Designing a nanobody against a phage gp6-like head-tail connector protein

The target is a gp6-like head-tail connector, a protein of the kind that helps join a bacteriophage's head to its tail. The sequence used here may represent a single domain.

Target sequence: MCSNKLLDKKPLSVPDQEPVDLESVKEFMNVDFDEKNNTISSLIIAARTLLEDKYDIGIVKKRLQVVVDNSCGGIELPGFPVSNISAVDKDGAVVDLNTIGGDVVYVESPCSCYLKISYDSGYEIADVPEVYKTAIKEQVTWMFSNLNDVEVAKTIAPLAEVNLLPYRRNGFGVFL

The site is mostly helical. One stretch of the target supplies N38, T39, S42, L43, I45, A46, T49, L50 and D53, and another supplies M143, V150, E151 and K154 along with the loop residues L147 and N148. K10 and P11 contribute from a strand.

The binder is a 112-residue nanobody, numbered sequentially along its chain and not by an antibody scheme.

Starting sequence: EVQLVESGGGLVQAGGSLRLSCVASGIDVENALMAWYRQPPGNERDWVATIVGDLTQYADSVKGRFTVSRDNAKNTLYLQMNSLEPEDTATYYCWDVVNDIWGQGTLVTVSS

Predicted complex (target, then binder):
Amino acid sequence: MCSNKLLDKKPLSVPDQEPVDLESVKEFMNVDFDEKNNTISSLIIAARTLLEDKYDIGIVKKRLQVVVDNSCGGIELPGFPVSNISAVDKDGAVVDLNTIGGDVVYVESPCSCYLKISYDSGYEIADVPEVYKTAIKEQVTWMFSNLNDVEVAKTIAPLAEVNLLPYRRNGFGVFL
Amino acid sequence: EVQLVESGGGLVQAGGSLRLSCVASGIDVENALMAWYRQPPGNERDWVATIVGDLTQYADSVKGRFTVSRDNAKNTLYLQMNSLEPEDTATYYCWDVVNDIWGQGTLVTVSS
């Protein structure tokens, strides 16, 4: 009997580039020197990752894989928007999925107690919404200003939250 | 999944040195916002050091004695601890700040 659990979630790829470049972030932060360039570049990655995790969204396209112990109900895939969805069972055999709303997938009867689902999460760089790019810049600014207090640095920047709260997803879910 | 495994702790005499390691999987430490924390016996965790890009920052109590570094080829974060004092006795943790993942910790005991 299946337990209706997310058993695993992992990236299968990393983004080749970030949706904002170093110079645009430096301009946003009013930084006109170069000695912090590596740090700001690392913070762009950190900020994008934090926002994707906190809001359960995909900002930049990457391949994800989830393993679930139930296919009887609808499964909401994390990291919306999602595309190129495929699944295999425990033996590696292809399982056909039906979709609702683009990100809820299911297998009709018979149910599967094991399903490995692979899919693309996020936008192509050219298609990343401007509100996401602005939120990243706000988050980098927040992190950079608070590096001596890491508990604060890991929180969501207030302006980033205002911009992203309407886009928040609830994460993995199983629906009947 | 992201995992962090600390090692290198042990018993050392005051004035001695230790190097702690934090081996990461599921992330690249090169681009990560990483921190070291320590928890003295019976106390809360205290910040020790932060590293992101080329920037390092240290708590005043360890500045000049501790150095954070990383080896990207081994995906490992290091904490070099010199001139150890009994007050440095604690369990030391590495932390992937963005993913909010802590290692299991490694105990450092500094005897006088």

Each trial makes one substitution in the working design, the best sequence so far, and is compared with it. All structures and effects come from computational prediction and assessment of the interface, and none has been measured.

What does V98W do in CDR3, where the binder's valine rests against target A46, T49 and L50? The predicted effect is strongly negative. The tryptophan has no reliable placement, so its contacts are unknown, but a double ring may simply be too big for this spot on the helix.

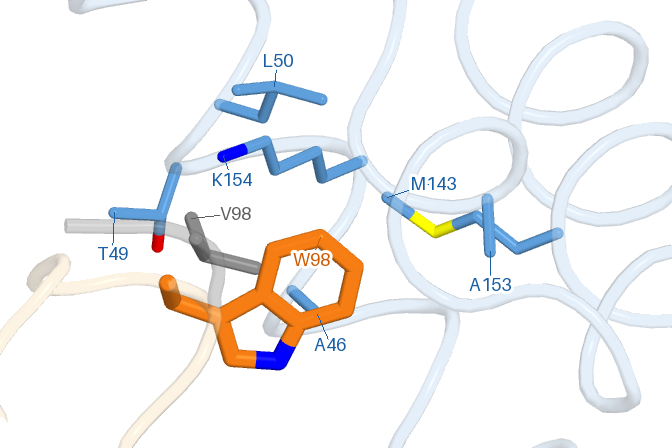
V98W near target A46, T49 and L50, with the old side chain in gray, the new one in orange and target residues in blue. Only one of the repeated predictions is pictured each time, with dashes for its possible hydrogen bonds; the text goes by what most predictions agree on, which may be fewer bonds.

How does V98Y fare against the same patch of A46, T49 and L50? It too has a large negative predicted effect, and it leaves the binding geometry uncertain. Taken together, the two results suggest that this position suits a compact side chain better than an aromatic one.

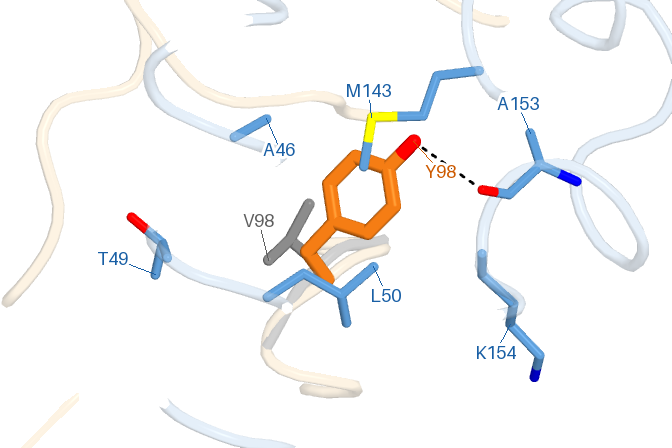
V98Y with target A46, T49, L50 and their neighbors.

In CDR2, the binder's V52 touches target L43 and L147 and makes a backbone hydrogen bond to T39. What follows from V52T? The predicted effect is negative, and no dependable arrangement emerges. Threonine has nearly valine's shape but trades a methyl for a hydroxyl, which is probably a poor partner for the target's leucines.

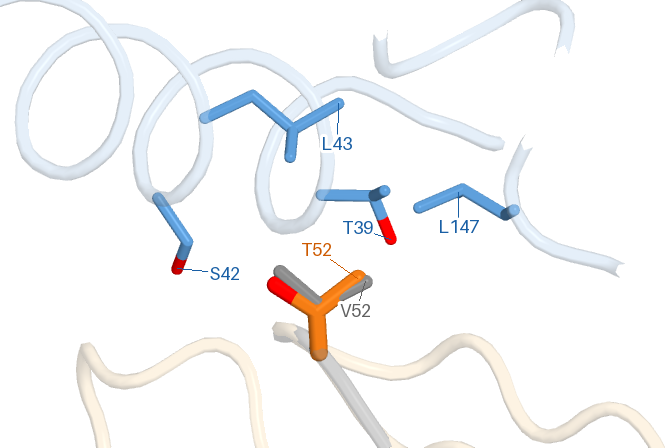
V52T among target T39, S42, L43 and L147.

The binder's L55, also in CDR2, lies against target T39 and L147, with a backbone hydrogen bond to T39. Does L55I change anything? The predicted effect is neutral, and leucine stays. Isoleucine keeps those contacts and reaches target K36 and F144, while binder W47 meets N148 and V150. Binder D100 loses its salt bridge to target K154, and binder E1 is no longer near the like charge of target D8. These gains and losses may cancel.

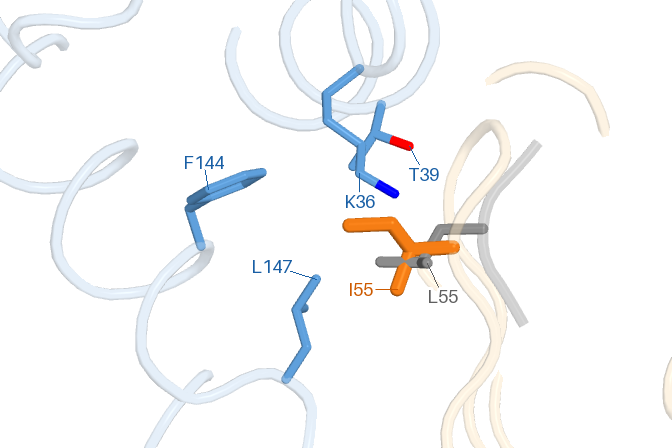
L55I beside target K36, T39, F144 and L147.

What happens with V52F, at the binder valine that contacts target L43 and L147? Here the prediction is sharply negative. The model cannot settle on a pose, plausibly because the ring, although hydrophobic, needs more room than these leucines leave.

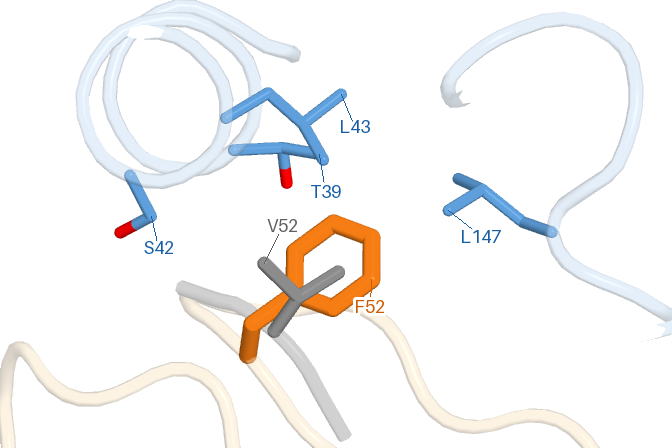
V52F with target T39, S42, L43 and L147.

Binder V97 in CDR3 leans on target V150 and K154. What is the result of V97P? The substitution has a negative predicted effect and yields no trustworthy contacts. Proline restricts the backbone and removes its amide hydrogen, so it may distort the loop that also presents V98.

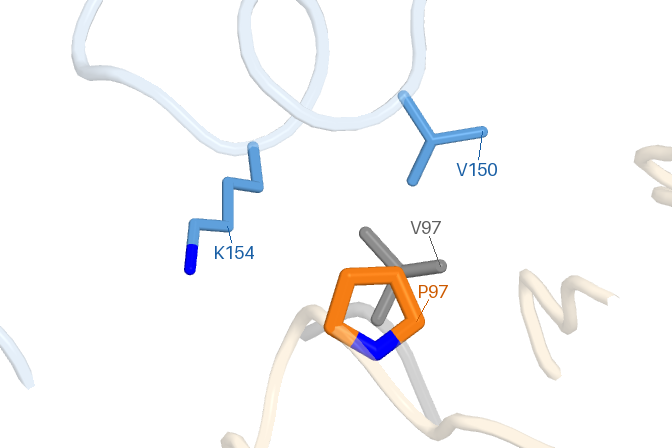
V97P next to target V150 and K154.

What about L55F, replacing the binder leucine that sits on target T39 and L147? The predicted effect is strongly positive, and F55 enters the working design. Phenylalanine touches the same residues and keeps the backbone hydrogen bond to T39. Elsewhere, binder N31 gains a hydrogen bond to target S42, while binder Q57 loses contact with L147, W95 loses V150 and D100 loses its salt bridge to K154. These changes do not readily explain so large a gain, though a broad, rigid ring may fit this surface better than leucine.

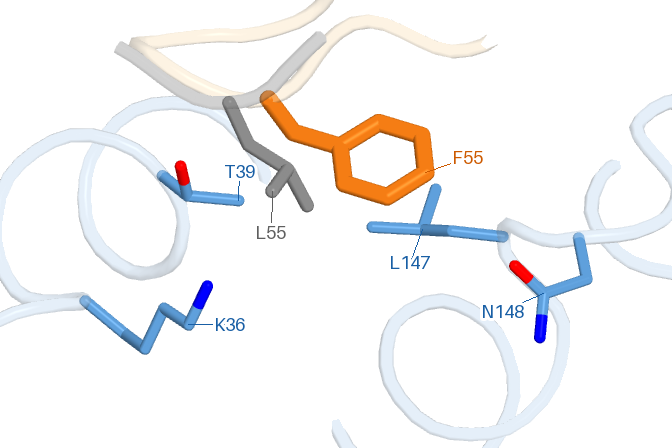
L55F near target K36, T39, L147 and N148.

Binder Q57 in CDR2 now touches target N148 and hydrogen-bonds to it. How does Q57K compare? Its predicted effect is positive, so K57 is carried forward alongside F55. Lysine still lies against N148 but gives up the hydrogen bond. A positive charge may be welcome near the target's acidic D149, although no salt bridge appears and this remains an inference.

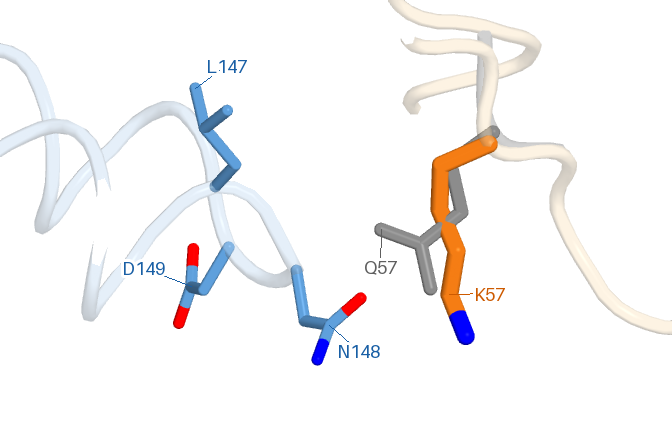
Q57K beside target L147, N148 and D149.

What does V52L make of the binder valine's contacts with target L43 and L147? The predicted effect is heavily negative, with no well-defined pose. Leucine is just one carbon larger and branches farther from the backbone, which suggests that shape matters here as much as hydrophobicity.

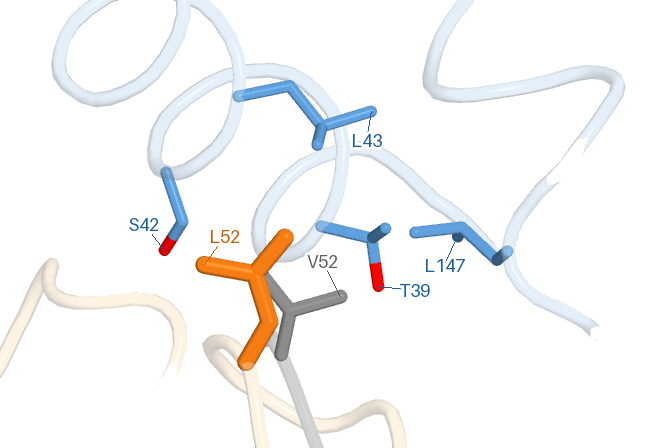
V52L among target T39, S42, L43 and L147.

In CDR1, the binder's L33 touches target V150. What comes of L33F? The prediction is essentially unchanged, and the working design keeps leucine. The ring retains V150 and extends to target L43, A46, L147 and A153. There seems to be room for it, but touching more residues does not by itself improve a design.

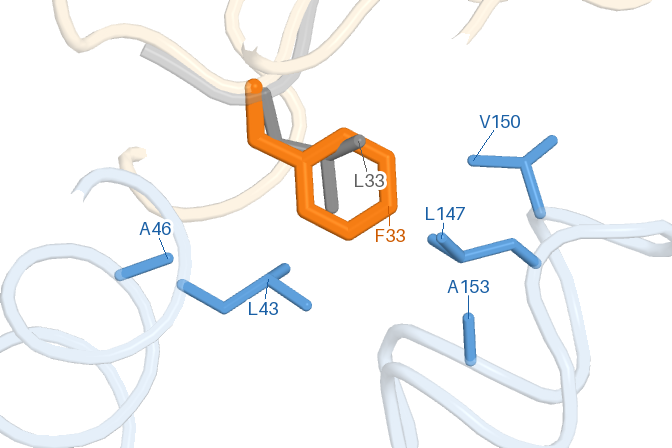
L33F with target L43, A46, L147, V150 and A153.

Binder D54 in CDR2 rests on target N38, hydrogen-bonds to it and makes a backbone hydrogen bond to T39. How does D54W turn out? A large negative effect is predicted. Tryptophan still touches N38 and has backbone hydrogen bonds to N38 and T39, and binder F55 picks up contact with T39. Aspartate's own hydrogen bond to N38 is gone, however, and this polar spot probably prefers a small polar partner to a bulky ring.

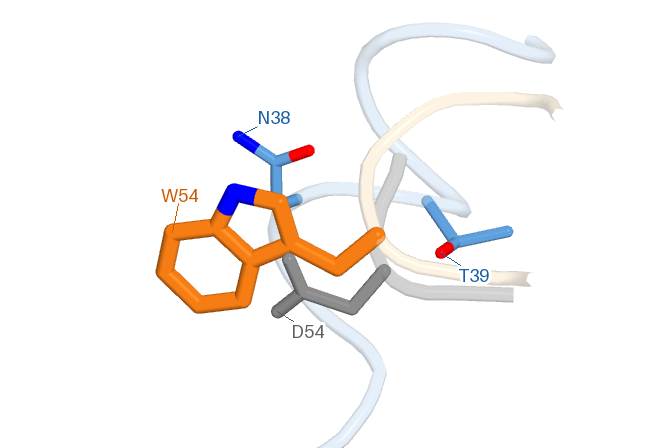
D54W against target N38 and T39.

What is the effect of V52G, which removes the binder side chain that meets target L43 and L147? It is predicted to be strongly negative, and the pose is again unresolved. Glycine offers the leucines nothing to pack against and may loosen the backbone that bonds to T39. Since smaller, larger and more polar replacements all do worse, valine appears closely matched to this space.

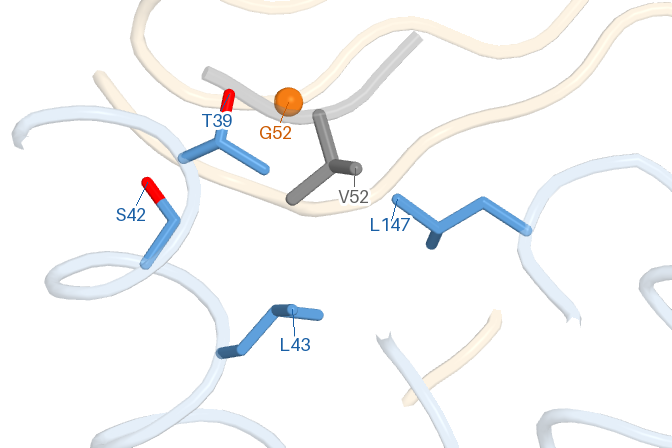
V52G near target T39, S42, L43 and L147.

The binder's N31 in CDR1 lies against target S42 and I45. Does N31M matter? The predicted effect is negligible, so asparagine remains. Methionine holds both contacts and adds target S41. The position may be exposed enough to accept either a polar or a hydrophobic side chain.

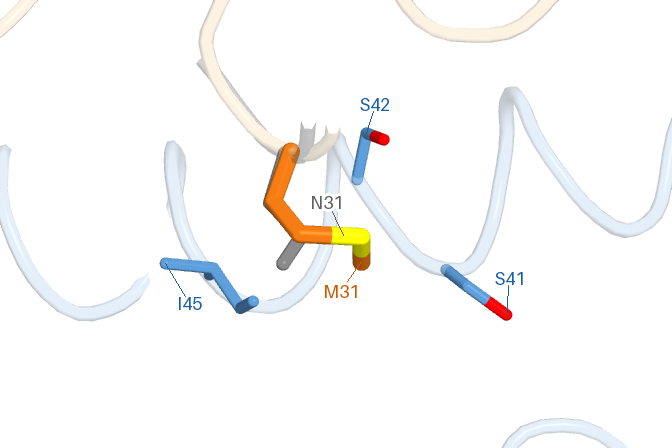
N31M beside target S41, S42 and I45.

Binder T50 in CDR2 contacts target V150. Where does T50L lead? The predicted effect is very negative. Leucine reaches L147 as well as V150, and binder F55 gains contact with T39, but binder L33 loses V150 and binder W95 loses E151. The longer side chain probably crowds the area around V150 and shifts its neighbors.

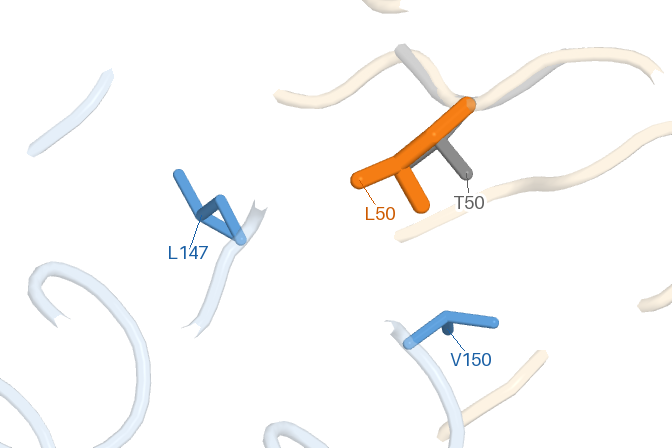
T50L with target L147 and V150.

In the working design, binder F55 rests on target L147 and keeps its backbone hydrogen bond to T39. What does F55I bring? The substitution is strongly negative in the prediction. Isoleucine preserves that bond and touches target K36, T39, F144 and L147. Binder W47 gains N148 and K57 gains L147, while L33 loses V150. The result agrees with the earlier trials, where isoleucine only matched leucine and phenylalanine far surpassed it. The ring's shape seems to count for more than the range of residues touched.

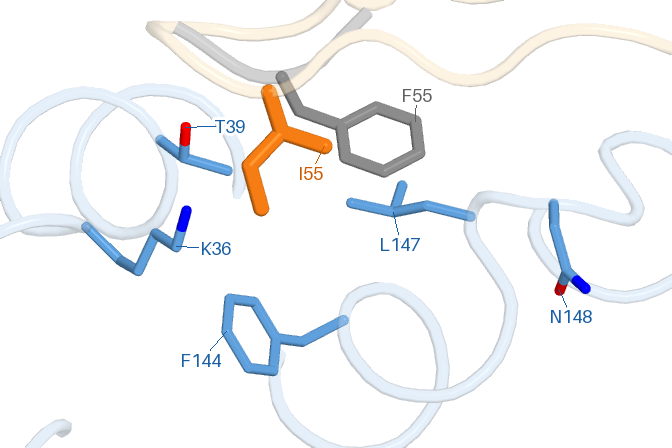
F55I near target K36, T39, F144, L147 and N148.

Binder K57 lies against target N148. How does K57L perform? The predicted effect is negative. Leucine also touches N148, so the contacts alone do not account for the difference. Lysine outperforms both neutral glutamine and hydrophobic leucine, which is consistent with a benefit from its charge.

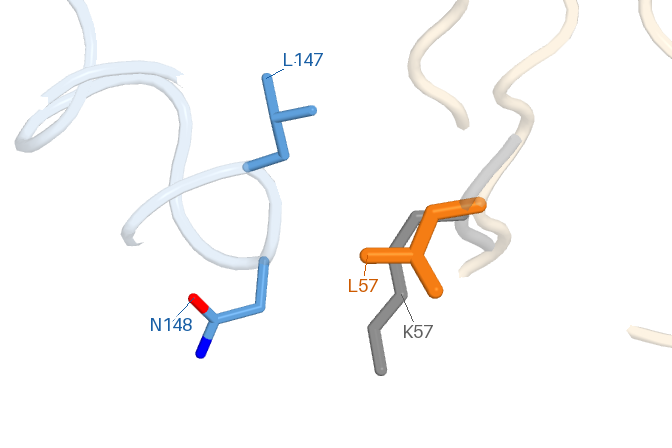
K57L next to target L147 and N148.

The best design overall carries L55F/Q57K. Its predicted interface is confidently modelled and far better than that of the starting nanobody.

Final sequence: EVQLVESGGGLVQAGGSLRLSCVASGIDVENALMAWYRQPPGNERDWVATIVGDFTKYADSVKGRFTVSRDNAKNTLYLQMNSLEPEDTATYYCWDVVNDIWGQGTLVTVSS

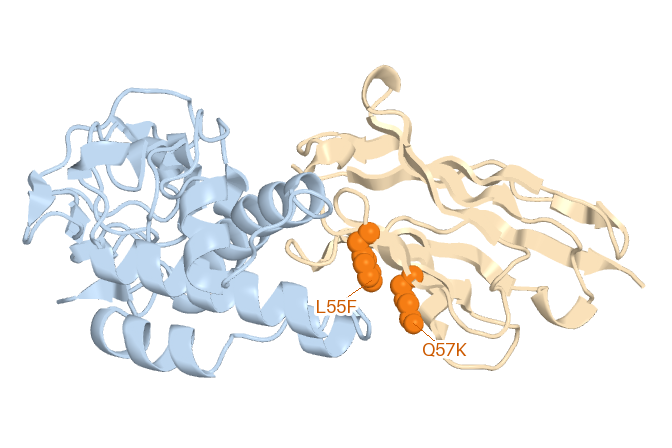
The final complex, with the target in pale blue, the binder in pale orange and the side chains of L55F/Q57K as orange spheres.

The predictions favor a binder whose CDR2 fits closely around target T39, L43 and L147. That means valine at binder position 52, an aromatic phenylalanine at 55 against L147, and a small polar aspartate at 54 facing N38, with all three making backbone hydrogen bonds to T39. Lysine is preferred at 57 beside target N148, and the compact threonine at 50 against V150.

In CDR3, the predictions favor keeping valine at 97 against target V150 and K154, and at 98 against A46, T49 and L50. Binder W95 also touches target E151 and K154, and framework Y37 hydrogen-bonds to E151, though neither was varied. CDR1 positions 31 and 33 tolerate the larger hydrophobic residues tried, without benefit. The changes predicted to do harm are added bulk at 50, 52, 54 or 98, threonine or glycine at 52, proline at 97, an aliphatic residue in place of the ring at 55, and leucine at 57.